The starting design is a nanobody of 121 residues that finds no settled position against its target, an AlpA family phage regulatory protein from Acinetobacter. Every structure and binding outcome described here is computed, and none comes from a measurement.

Target sequence: MSGPYLKTTEVGQRYGGVSGRTLHRWQQTRDFPKPAISYRGGASLWKIEDLEDWEQKQFTQLGTA

Starting nanobody: QVQLVESGGGLVQAGGSLRLSCAASGFTISTYDSRWYRQAPGKEREWVAAIVANSGSTYYADSVKGRFTISRDNAKNTVYLQMNSLKPEDTAVYYCNVNNLLGANPYIEYWGQGTQVTVSA

Predicted structure:
């Protein structure tokens, strides 16, 4: 899938090998975006735009420290 | 020995351009998220721009969008900040920073010494 979506493994690879369990934990601990599409027992898909918005917030938050 | 060295700062008239360089030694810069910060006298340090390690995605503070461009040359192990349409408000010491904030690994962070940019009216 080369469009605007990434599946769990691709999102993990984007952040240096982060597991799906870590990505789920980040939703609670780091305000990480939820998947845009998520099926029970199936694939979870994140919008690249949502990942990019979250990444920008991480850089902006550190800049205030 | 790990080192980041900024260069390219100086005095420039408003509307002008400068290109800052951040040369890394002792590590591979493309394996970290790279960032530019700036600090004007009497003000808090503020984030300016970032380039993500793996994806190469770029991000900018609202105050510099459309005027500044961050880029990376992996062969030279260097990150750049191209600053166009400079304003007196851009006057600051500019710092290069690398870290692994967007990863699961233990936090690592390196800072350069800073380079002065002064924009005259």
């Amino acid at each position: 899938m080369s469009g605007p979506y990434l599946k769990t493994t691709e999102v993990g690879q984007r952040y240096g090998g982060v597991s799906g369990r870590t990505l789920h934990r980040w939703q609670q601990t780091r305000d990480f975006p939820k998947p845009a599409i998520s099926y029970r027992g199936g694939a979870s898909l994140w919008k690249i735009e949502d990942l990019e918005d979250w990444e920008q917030k991480q850089f902006t938050q550190l800049g205030t420290a | 020995q790990v080192q980041l060295v900024e260069s390219g700062g100086g005095l420039v008239q408003a509307g002008g351009s400068l290109r800052l360089s951040c040369a890394a030694s002792g590590f591979t810069i493309s394996t970290y998220d790279s960032r530019w910060y700036r600090q004007a006298p009497g003000k808090e340090r503020e984030w300016v721009a970032a380039i993500v390690a793996n994806s190469g995605s770029t991000y900018y503070a609202d105050s510099v969008k459309g005027r500044f461009t961050i880029s990376r040359d992996n062969a030279k192990n260097t990150v750049y900040l191209q600053m166009n349409s400079l304003k007196p408000e851009d006057t600051a010491v500019y710092y290069c920073n690398v870290n692994n904030l967007l990863g699961a690994n233990p936090y690592i962070e390196y800072w350069g010494q800073g380079t002065q940019v002064t924009v005259s009216a």

Residues are numbered sequentially along each chain, without an antibody numbering scheme. Each variant is made from, and compared with, the best design so far, called the reference.

## Variant 1: Leu101Ile

Carrying Leu101Ile in CDR3, the binder is predicted to attach to the target about as firmly as before. The replacement moves a branch in the side chain while keeping its size and hydrophobicity. Neither design docks reliably, and the starting sequence remains the reference.

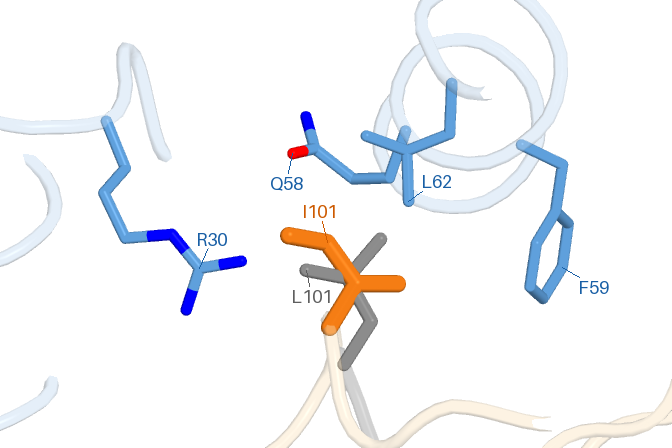
Leu101Ile is shown with target Arg30, Gln58, Phe59 and Leu62, the old side chain in gray, the new one in orange and target residues in blue. Here and below, any dashes link polar atoms that lie close in one sampled model; the discussion ignores those that don't recur across predictions.

## Variant 2: Leu101Asp

Predicted binding under Leu101Asp is impaired, and the replacement is dropped. A short, charged side chain is costlier to bury than leucine, but with neither complex well defined, this is only a possible explanation.

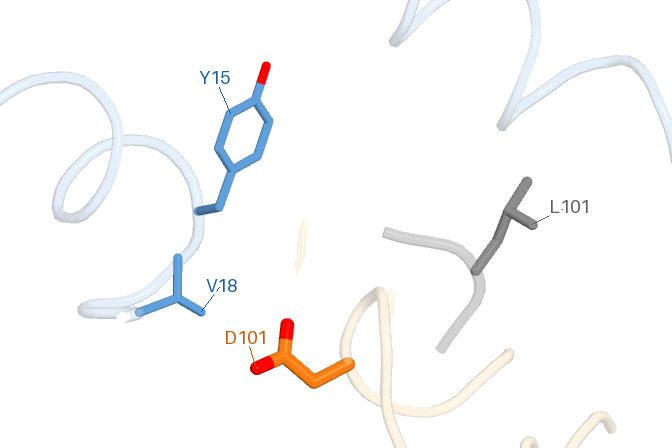
Leu101Asp is shown with target Tyr15 and Val18, the old binder superimposed on the new pose.

## Variant 3: Ala50His/Tyr59Trp

The sequence containing Ala50His/Tyr59Trp is expected to bind more loosely and is set aside. Both replacements enlarge CDR2 side chains. The binder's placement stays uncertain, and the loss cannot be assigned to either one.

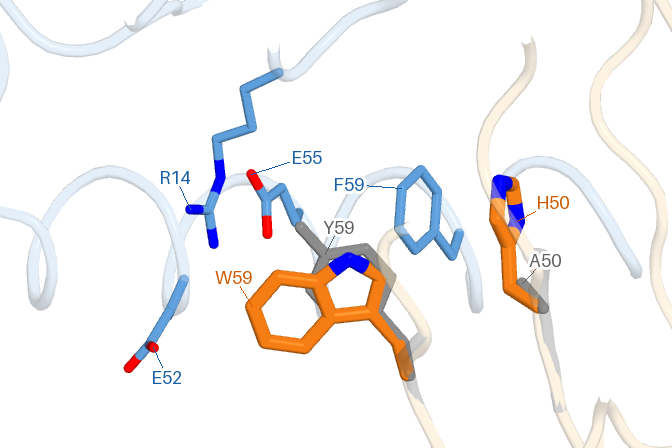
Ala50His/Tyr59Trp is shown with target Arg14, Glu52, Glu55 and Phe59, the old binder superimposed on the new pose.

## Variant 4: Gly103Asp

Swapping in Gly103Asp leaves a weaker predicted binder, so glycine stays. Aspartate adds charge and restricts the CDR3 backbone, but there is no dependable pose to show whether either effect matters.

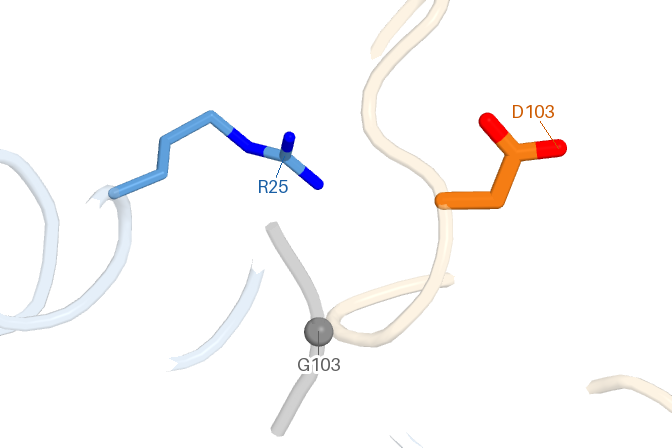
Gly103Asp is shown with target Arg25, the old binder superimposed on the new pose.

## Variant 5: Ser57Thr

With Ser57Thr, the binder is modelled as attaching with much the same firmness. Threonine keeps the hydroxyl at this CDR2 position and adds a methyl group. The docking remains unresolved and the reference unchanged.

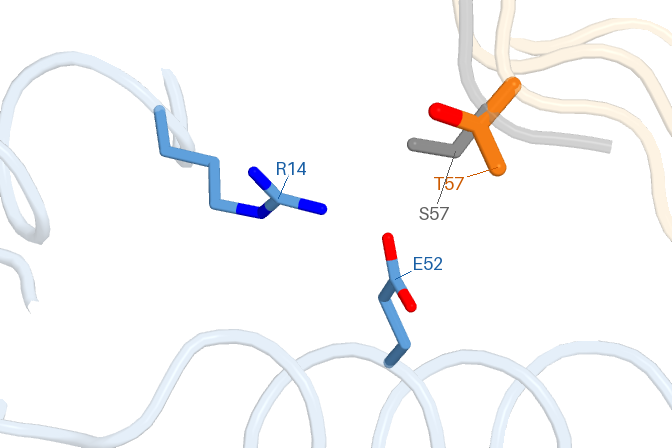
Ser57Thr is shown with target Arg14 and Glu52.

## Variant 6: Val52Ala

Computed binding under Val52Ala is improved, and this variant becomes the reference. The nanobody now takes a definite position on a largely helical surface of the target, with Ala52 of CDR2 just grazing target Phe59. So light a contact hardly explains the gain. More plausibly, removing valine's branched bulk lets the surrounding binder residues settle against the target.

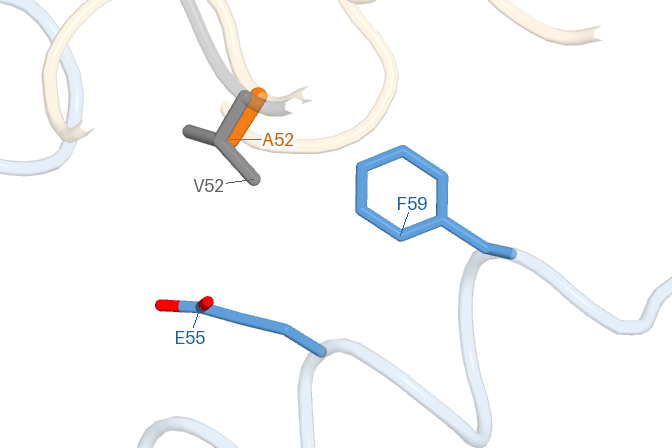
Val52Ala is shown with target Glu55 and Phe59.

## Variant 7: Asn54Ser/Gly103Phe

The sequence containing Asn54Ser/Gly103Phe is predicted to bind more loosely and is not kept. In CDR2, Ser54 retains the hydrogen bond that asparagine makes to the backbone of target Arg14. In CDR3, Phe103 rests against target Tyr15 and Gly16 but gives up glycine's backbone hydrogen bond to target Arg30.

Elsewhere, binder Ser57 gains a hydrogen bond to target Glu52, while binder Ser55 loses its packing against target Arg14, and binder Leu101 against target Gln58 and Phe59. The new contacts seem not to repay those lost, though neither replacement can be blamed alone.

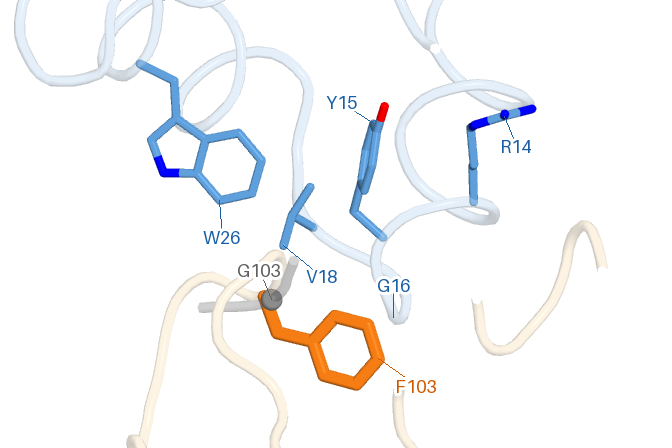
Gly103Phe is shown with target Arg14, Tyr15, Gly16, Val18 and Trp26.

## Variant 8: Leu101Ile

Swapping Leu101Ile into the Ala52 background gives a stronger predicted binder, which becomes the reference. Like leucine, Ile101 lies against target Gln58 and Phe59 and hydrogen-bonds through its backbone to target Arg30. Neighbouring binder Leu102 loses its contact with target Trp54, so the contacts do not explain the gain. The same replacement is neutral in the starting design, which suggests that a subtle change of shape may count only once the binder has a defined seat.

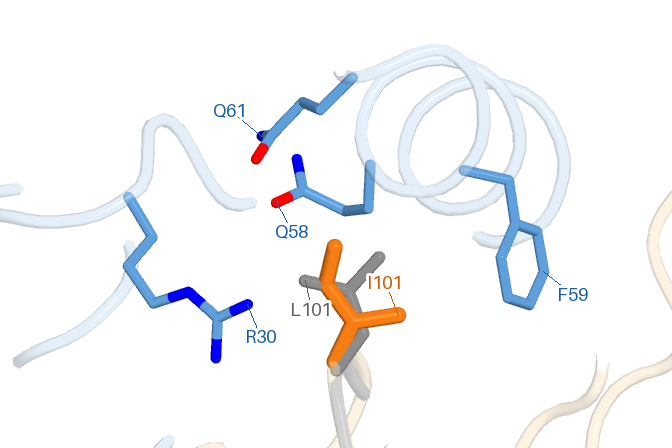
Leu101Ile is shown with target Arg30, Gln58, Phe59 and Gln61.

## Variant 9: Glu109Asn

Carrying Glu109Asn, the binder is expected to attach about as firmly as the reference, which is retained. Glu109 in CDR3 forms a hydrogen bond to target Thr64, and asparagine forms one to that residue's backbone. The negative charge therefore appears dispensable.

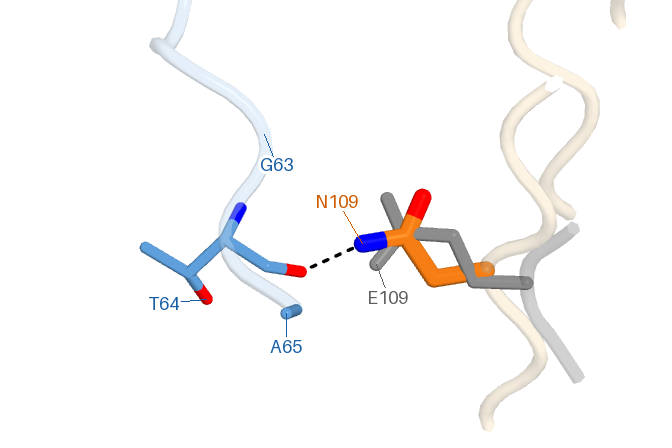
Glu109Asn is shown with target Gly63, Thr64 and Ala65.

## Variant 10: Arg35Trp/Ser57Asp

Predicted binding under Arg35Trp/Ser57Asp is severely impaired, and the pair is discarded. In the reference, Arg35 of CDR1 lies against target Phe59 and hydrogen-bonds to its backbone, while Ser57 of CDR2 hydrogen-bonds to target Arg14. The variant no longer docks reliably. Tryptophan may crowd target Phe59, or aspartate may be repelled by nearby target Glu52, but the two effects cannot be separated.

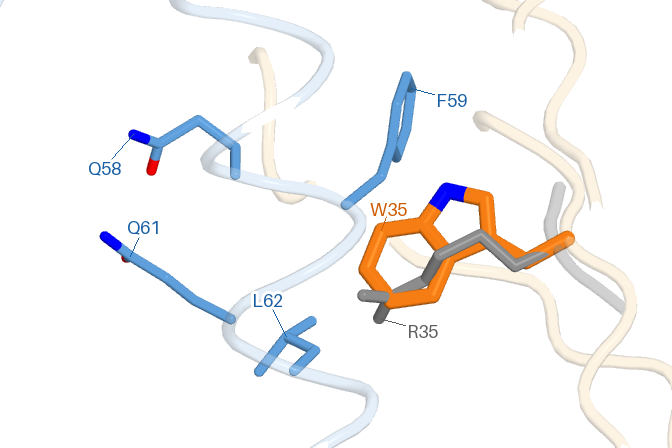
Arg35Trp is shown with target Gln58, Phe59, Gln61 and Leu62.

## Variant 11: Leu102Lys

The sequence containing Leu102Lys is modelled as binding far more loosely and is rejected. Leu102 of CDR3 nestles among target Tyr15, Glu55, Gln58 and Phe59, whereas the lysine variant has no well-defined placement. Burying a charge between aromatic residues probably costs more than any attraction to target Glu55 can return.

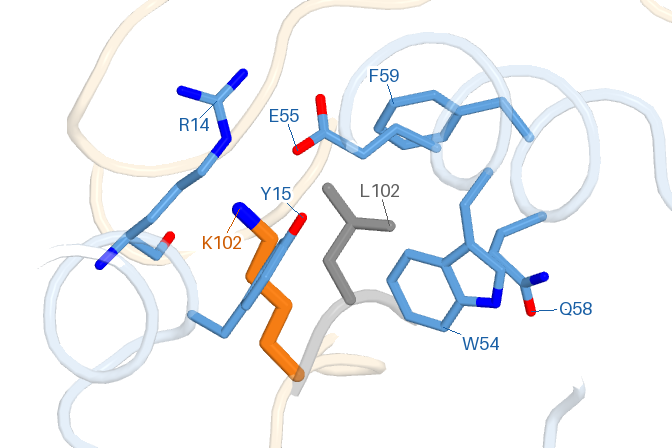
Leu102Lys, superimposed on the earlier design's pose, is shown with target Arg14, Tyr15, Trp54, Glu55, Gln58 and Phe59.

## Variant 12: Tyr59Arg

Swapping in Tyr59Arg leaves a much weaker predicted binder, so tyrosine stays. Binder Tyr59, in CDR2, lies along target Glu52, Glu55, Gln56 and Phe59 and hydrogen-bonds to Glu55. Arginine might seem suited to the glutamates, yet with it the pose becomes uncertain. This stretch of helix apparently needs a flat ring more than a complementary charge.

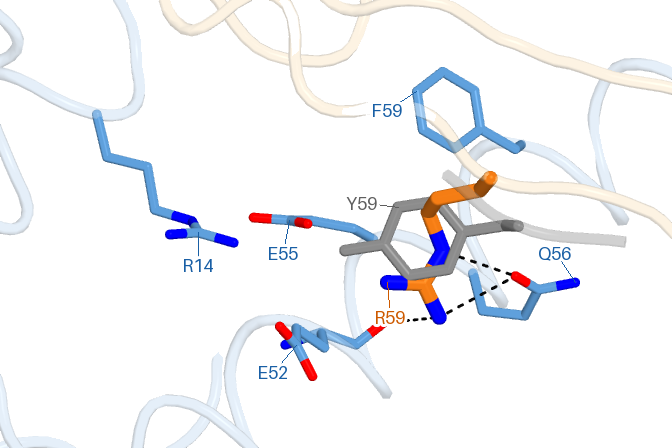
Tyr59Arg is shown with target Arg14, Glu52, Glu55, Gln56 and Phe59.

## Variant 13: Tyr59Phe

With Tyr59Phe, the binder is predicted to attach with roughly equal firmness, and the reference stands. Phenylalanine covers the same target residues but lacks the hydroxyl that bonds to target Glu55. Binder Ser57 gains a hydrogen bond to target Glu52, while binder Tyr37 and Ala52 lose contact with target Leu62 and Phe59, respectively. The ring seems to supply most of tyrosine's value, although the new bond may offer some compensation.

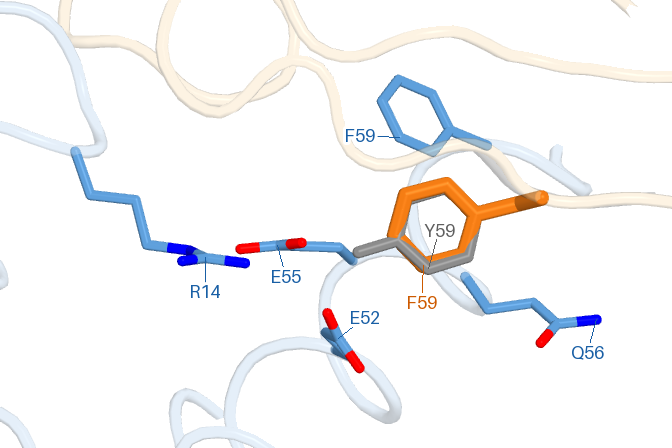
Tyr59Phe is shown with target Arg14, Glu52, Glu55, Gln56 and Phe59.

## Variant 14: Glu109Gln

Computed binding under Glu109Gln is essentially preserved, and the reference is unchanged. Glutamine loses the hydrogen bond to target Thr64 and only brushes that residue and target Gly63. Together with the asparagine variant, this suggests that neither the charge nor the bond contributes much.

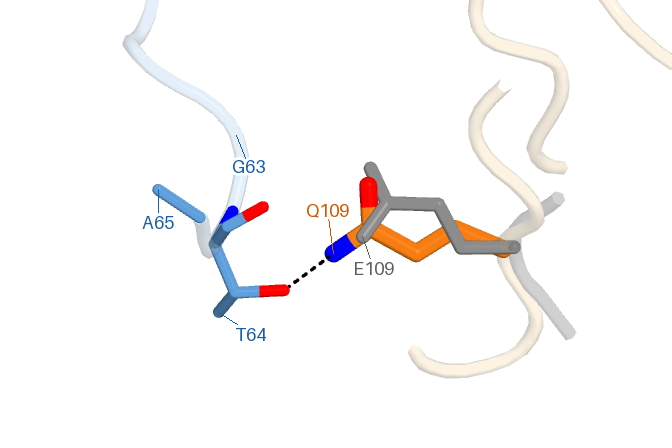
Glu109Gln is shown with target Gly63, Thr64 and Ala65.

## Variant 15: Tyr59Arg/Glu109Ser

The sequence containing Tyr59Arg/Glu109Ser is expected to bind far more loosely and is dropped. It removes both the ring lying along the target helix and the glutamate that bonds to target Thr64, and no reliable pose remains. Tyr59Arg alone causes a large predicted loss, so it is the likely cause here, and serine at binder position 109 does not rescue it.

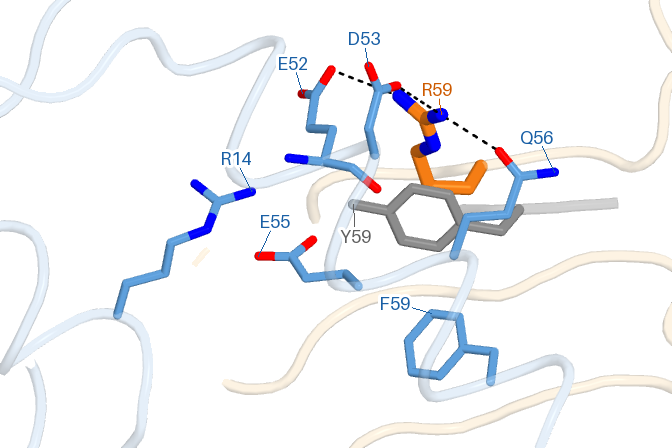
Tyr59Arg is shown with target Arg14, Glu52, Asp53, Glu55, Gln56 and Phe59.

## Variant 16: Arg35Val

Swapping in Arg35Val yields a stronger predicted binder and a new reference. Valine gives up arginine's hydrogen bond to the backbone of target Phe59 but still sits against that residue. Binder Tyr37, Asn99 and Leu102 gain packing against target Gly63, Leu62 and Trp54, respectively. Meanwhile, binder Tyr37 loses a hydrogen bond to the backbone of target Gln61, and binder Ala52 loses touch with target Phe59.

A compact hydrophobic side chain plausibly lets the surfaces fit together better than a long, charged one. This reading is also compatible with the poor result of the pair containing bulky Trp35.

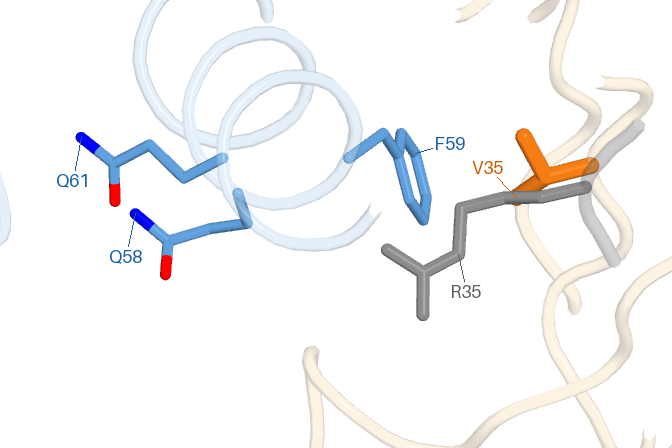
Arg35Val is shown with target Gln58, Phe59 and Gln61.

## Variant 17: Thr31Ser

Carrying Thr31Ser, the binder is predicted to attach less firmly, and the reference stands. The replacement removes a methyl group from CDR1. Neither residue touches the target consistently, so the contacts leave the loss unexplained.

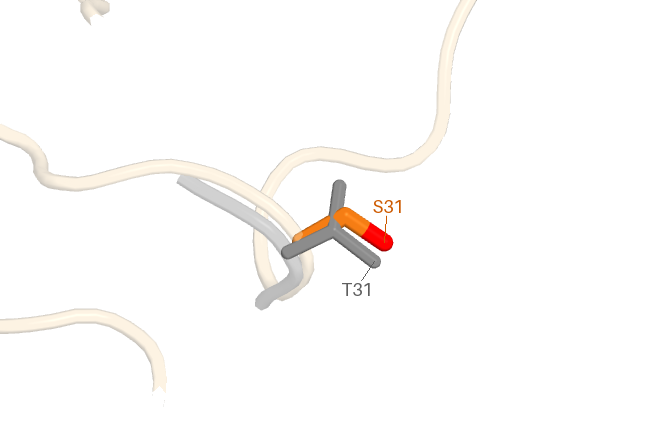
Thr31Ser is shown, with no target residue close enough to draw.

## Variant 18: Tyr59Asn

Modelled binding under Tyr59Asn is impaired, and tyrosine is retained. Asparagine keeps the hydrogen bond to target Glu55 but loses the ring's packing against target Glu52, Glu55 and Phe59. Binder Asn54 and Ser55 also lose their hold on target Arg14. This complements the phenylalanine variant: the ring without the bond preserves predicted binding, whereas the bond without the ring does not.

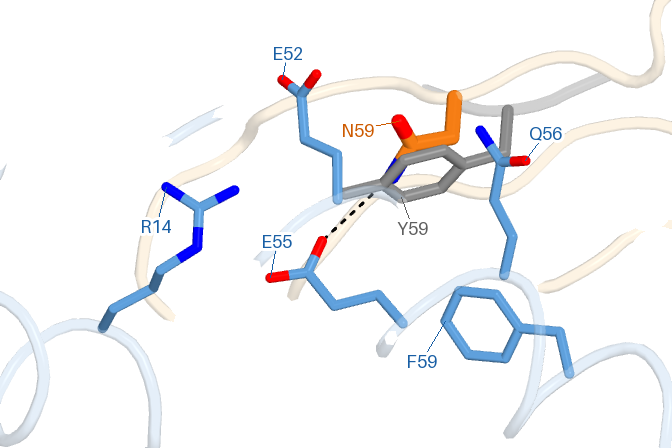
Tyr59Asn is shown with target Arg14, Glu52, Glu55, Gln56 and Phe59.

## Variant 19: Thr31Ser/Asn105Gly

The sequence containing Thr31Ser/Asn105Gly is predicted to bind more tightly, and both replacements enter the reference. Neither position makes a lasting target contact before or after the change. Because Thr31Ser alone is unfavorable, the gain points to Asn105Gly, at least in the presence of Ser31. Glycine may let CDR3 adopt a less strained turn, but the contacts offer no evidence for this.

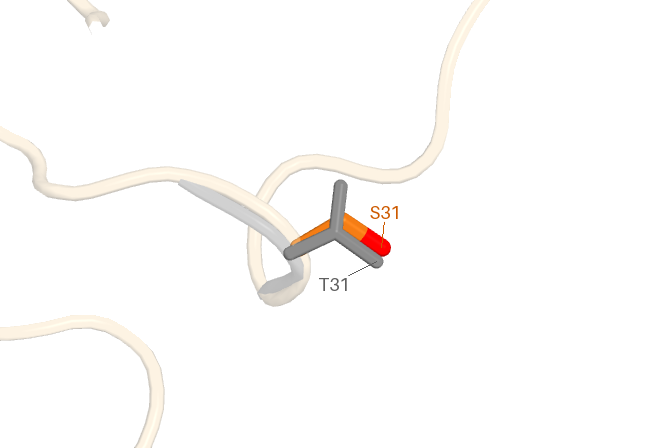
Thr31Ser is shown, with no target residue near enough to appear.

## The resulting design and its interface

The best design overall carries Thr31Ser/Arg35Val/Val52Ala/Leu101Ile/Asn105Gly. It is predicted to bind far better than the starting nanobody, through a well-defined interface.

Final sequence: QVQLVESGGGLVQAGGSLRLSCAASGFTISSYDSVWYRQAPGKEREWVAAIAANSGSTYYADSVKGRFTISRDNAKNTVYLQMNSLKPEDTAVYYCNVNNILGAGPYIEYWGQGTQVTVSA

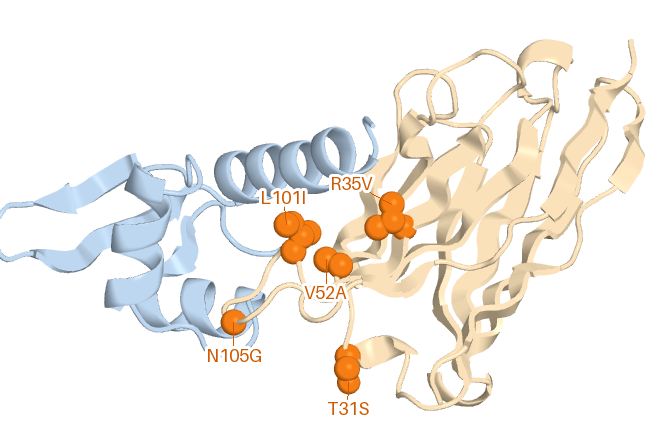
The whole final complex is shown with the target in pale blue, the binder in pale orange and the side chains that differ from the start as orange spheres.

The modelled interface centers on target Phe59, which is surrounded by binder Asp33, Val35, Trp47, Ala50, Tyr59, Ile101 and Leu102. The binder's framework takes part directly: Tyr37 hydrogen-bonds to the backbone of target Phe59, and Trp47 also covers target Gln56 and Thr60. Around this core, binder Asn54, Ser55 and Ser57 engage target Arg14, the backbones of binder Ile101 and Gly103 bond to target Arg30, and binder Asn99 and Tyr107 meet target Leu62.

The predictions favor a binder that encloses target Phe59 without crowding it. This means compact nonpolar side chains at binder positions 35 and 52, tyrosine or phenylalanine at 59, isoleucine at 101 and a hydrophobic residue such as leucine at 102. They also favor keeping glycine at 103 and, alongside Ser31, placing another at 105, while position 109 accepts glutamate, glutamine or asparagine. They disfavor aspartate at 101 or 103, although that evidence comes from designs of uncertain placement. The clearest things to avoid are the Arg35Trp/Ser57Asp pair and a positive charge in place of the packing side chains at 59 or 102, even where the target's glutamates seem to invite one.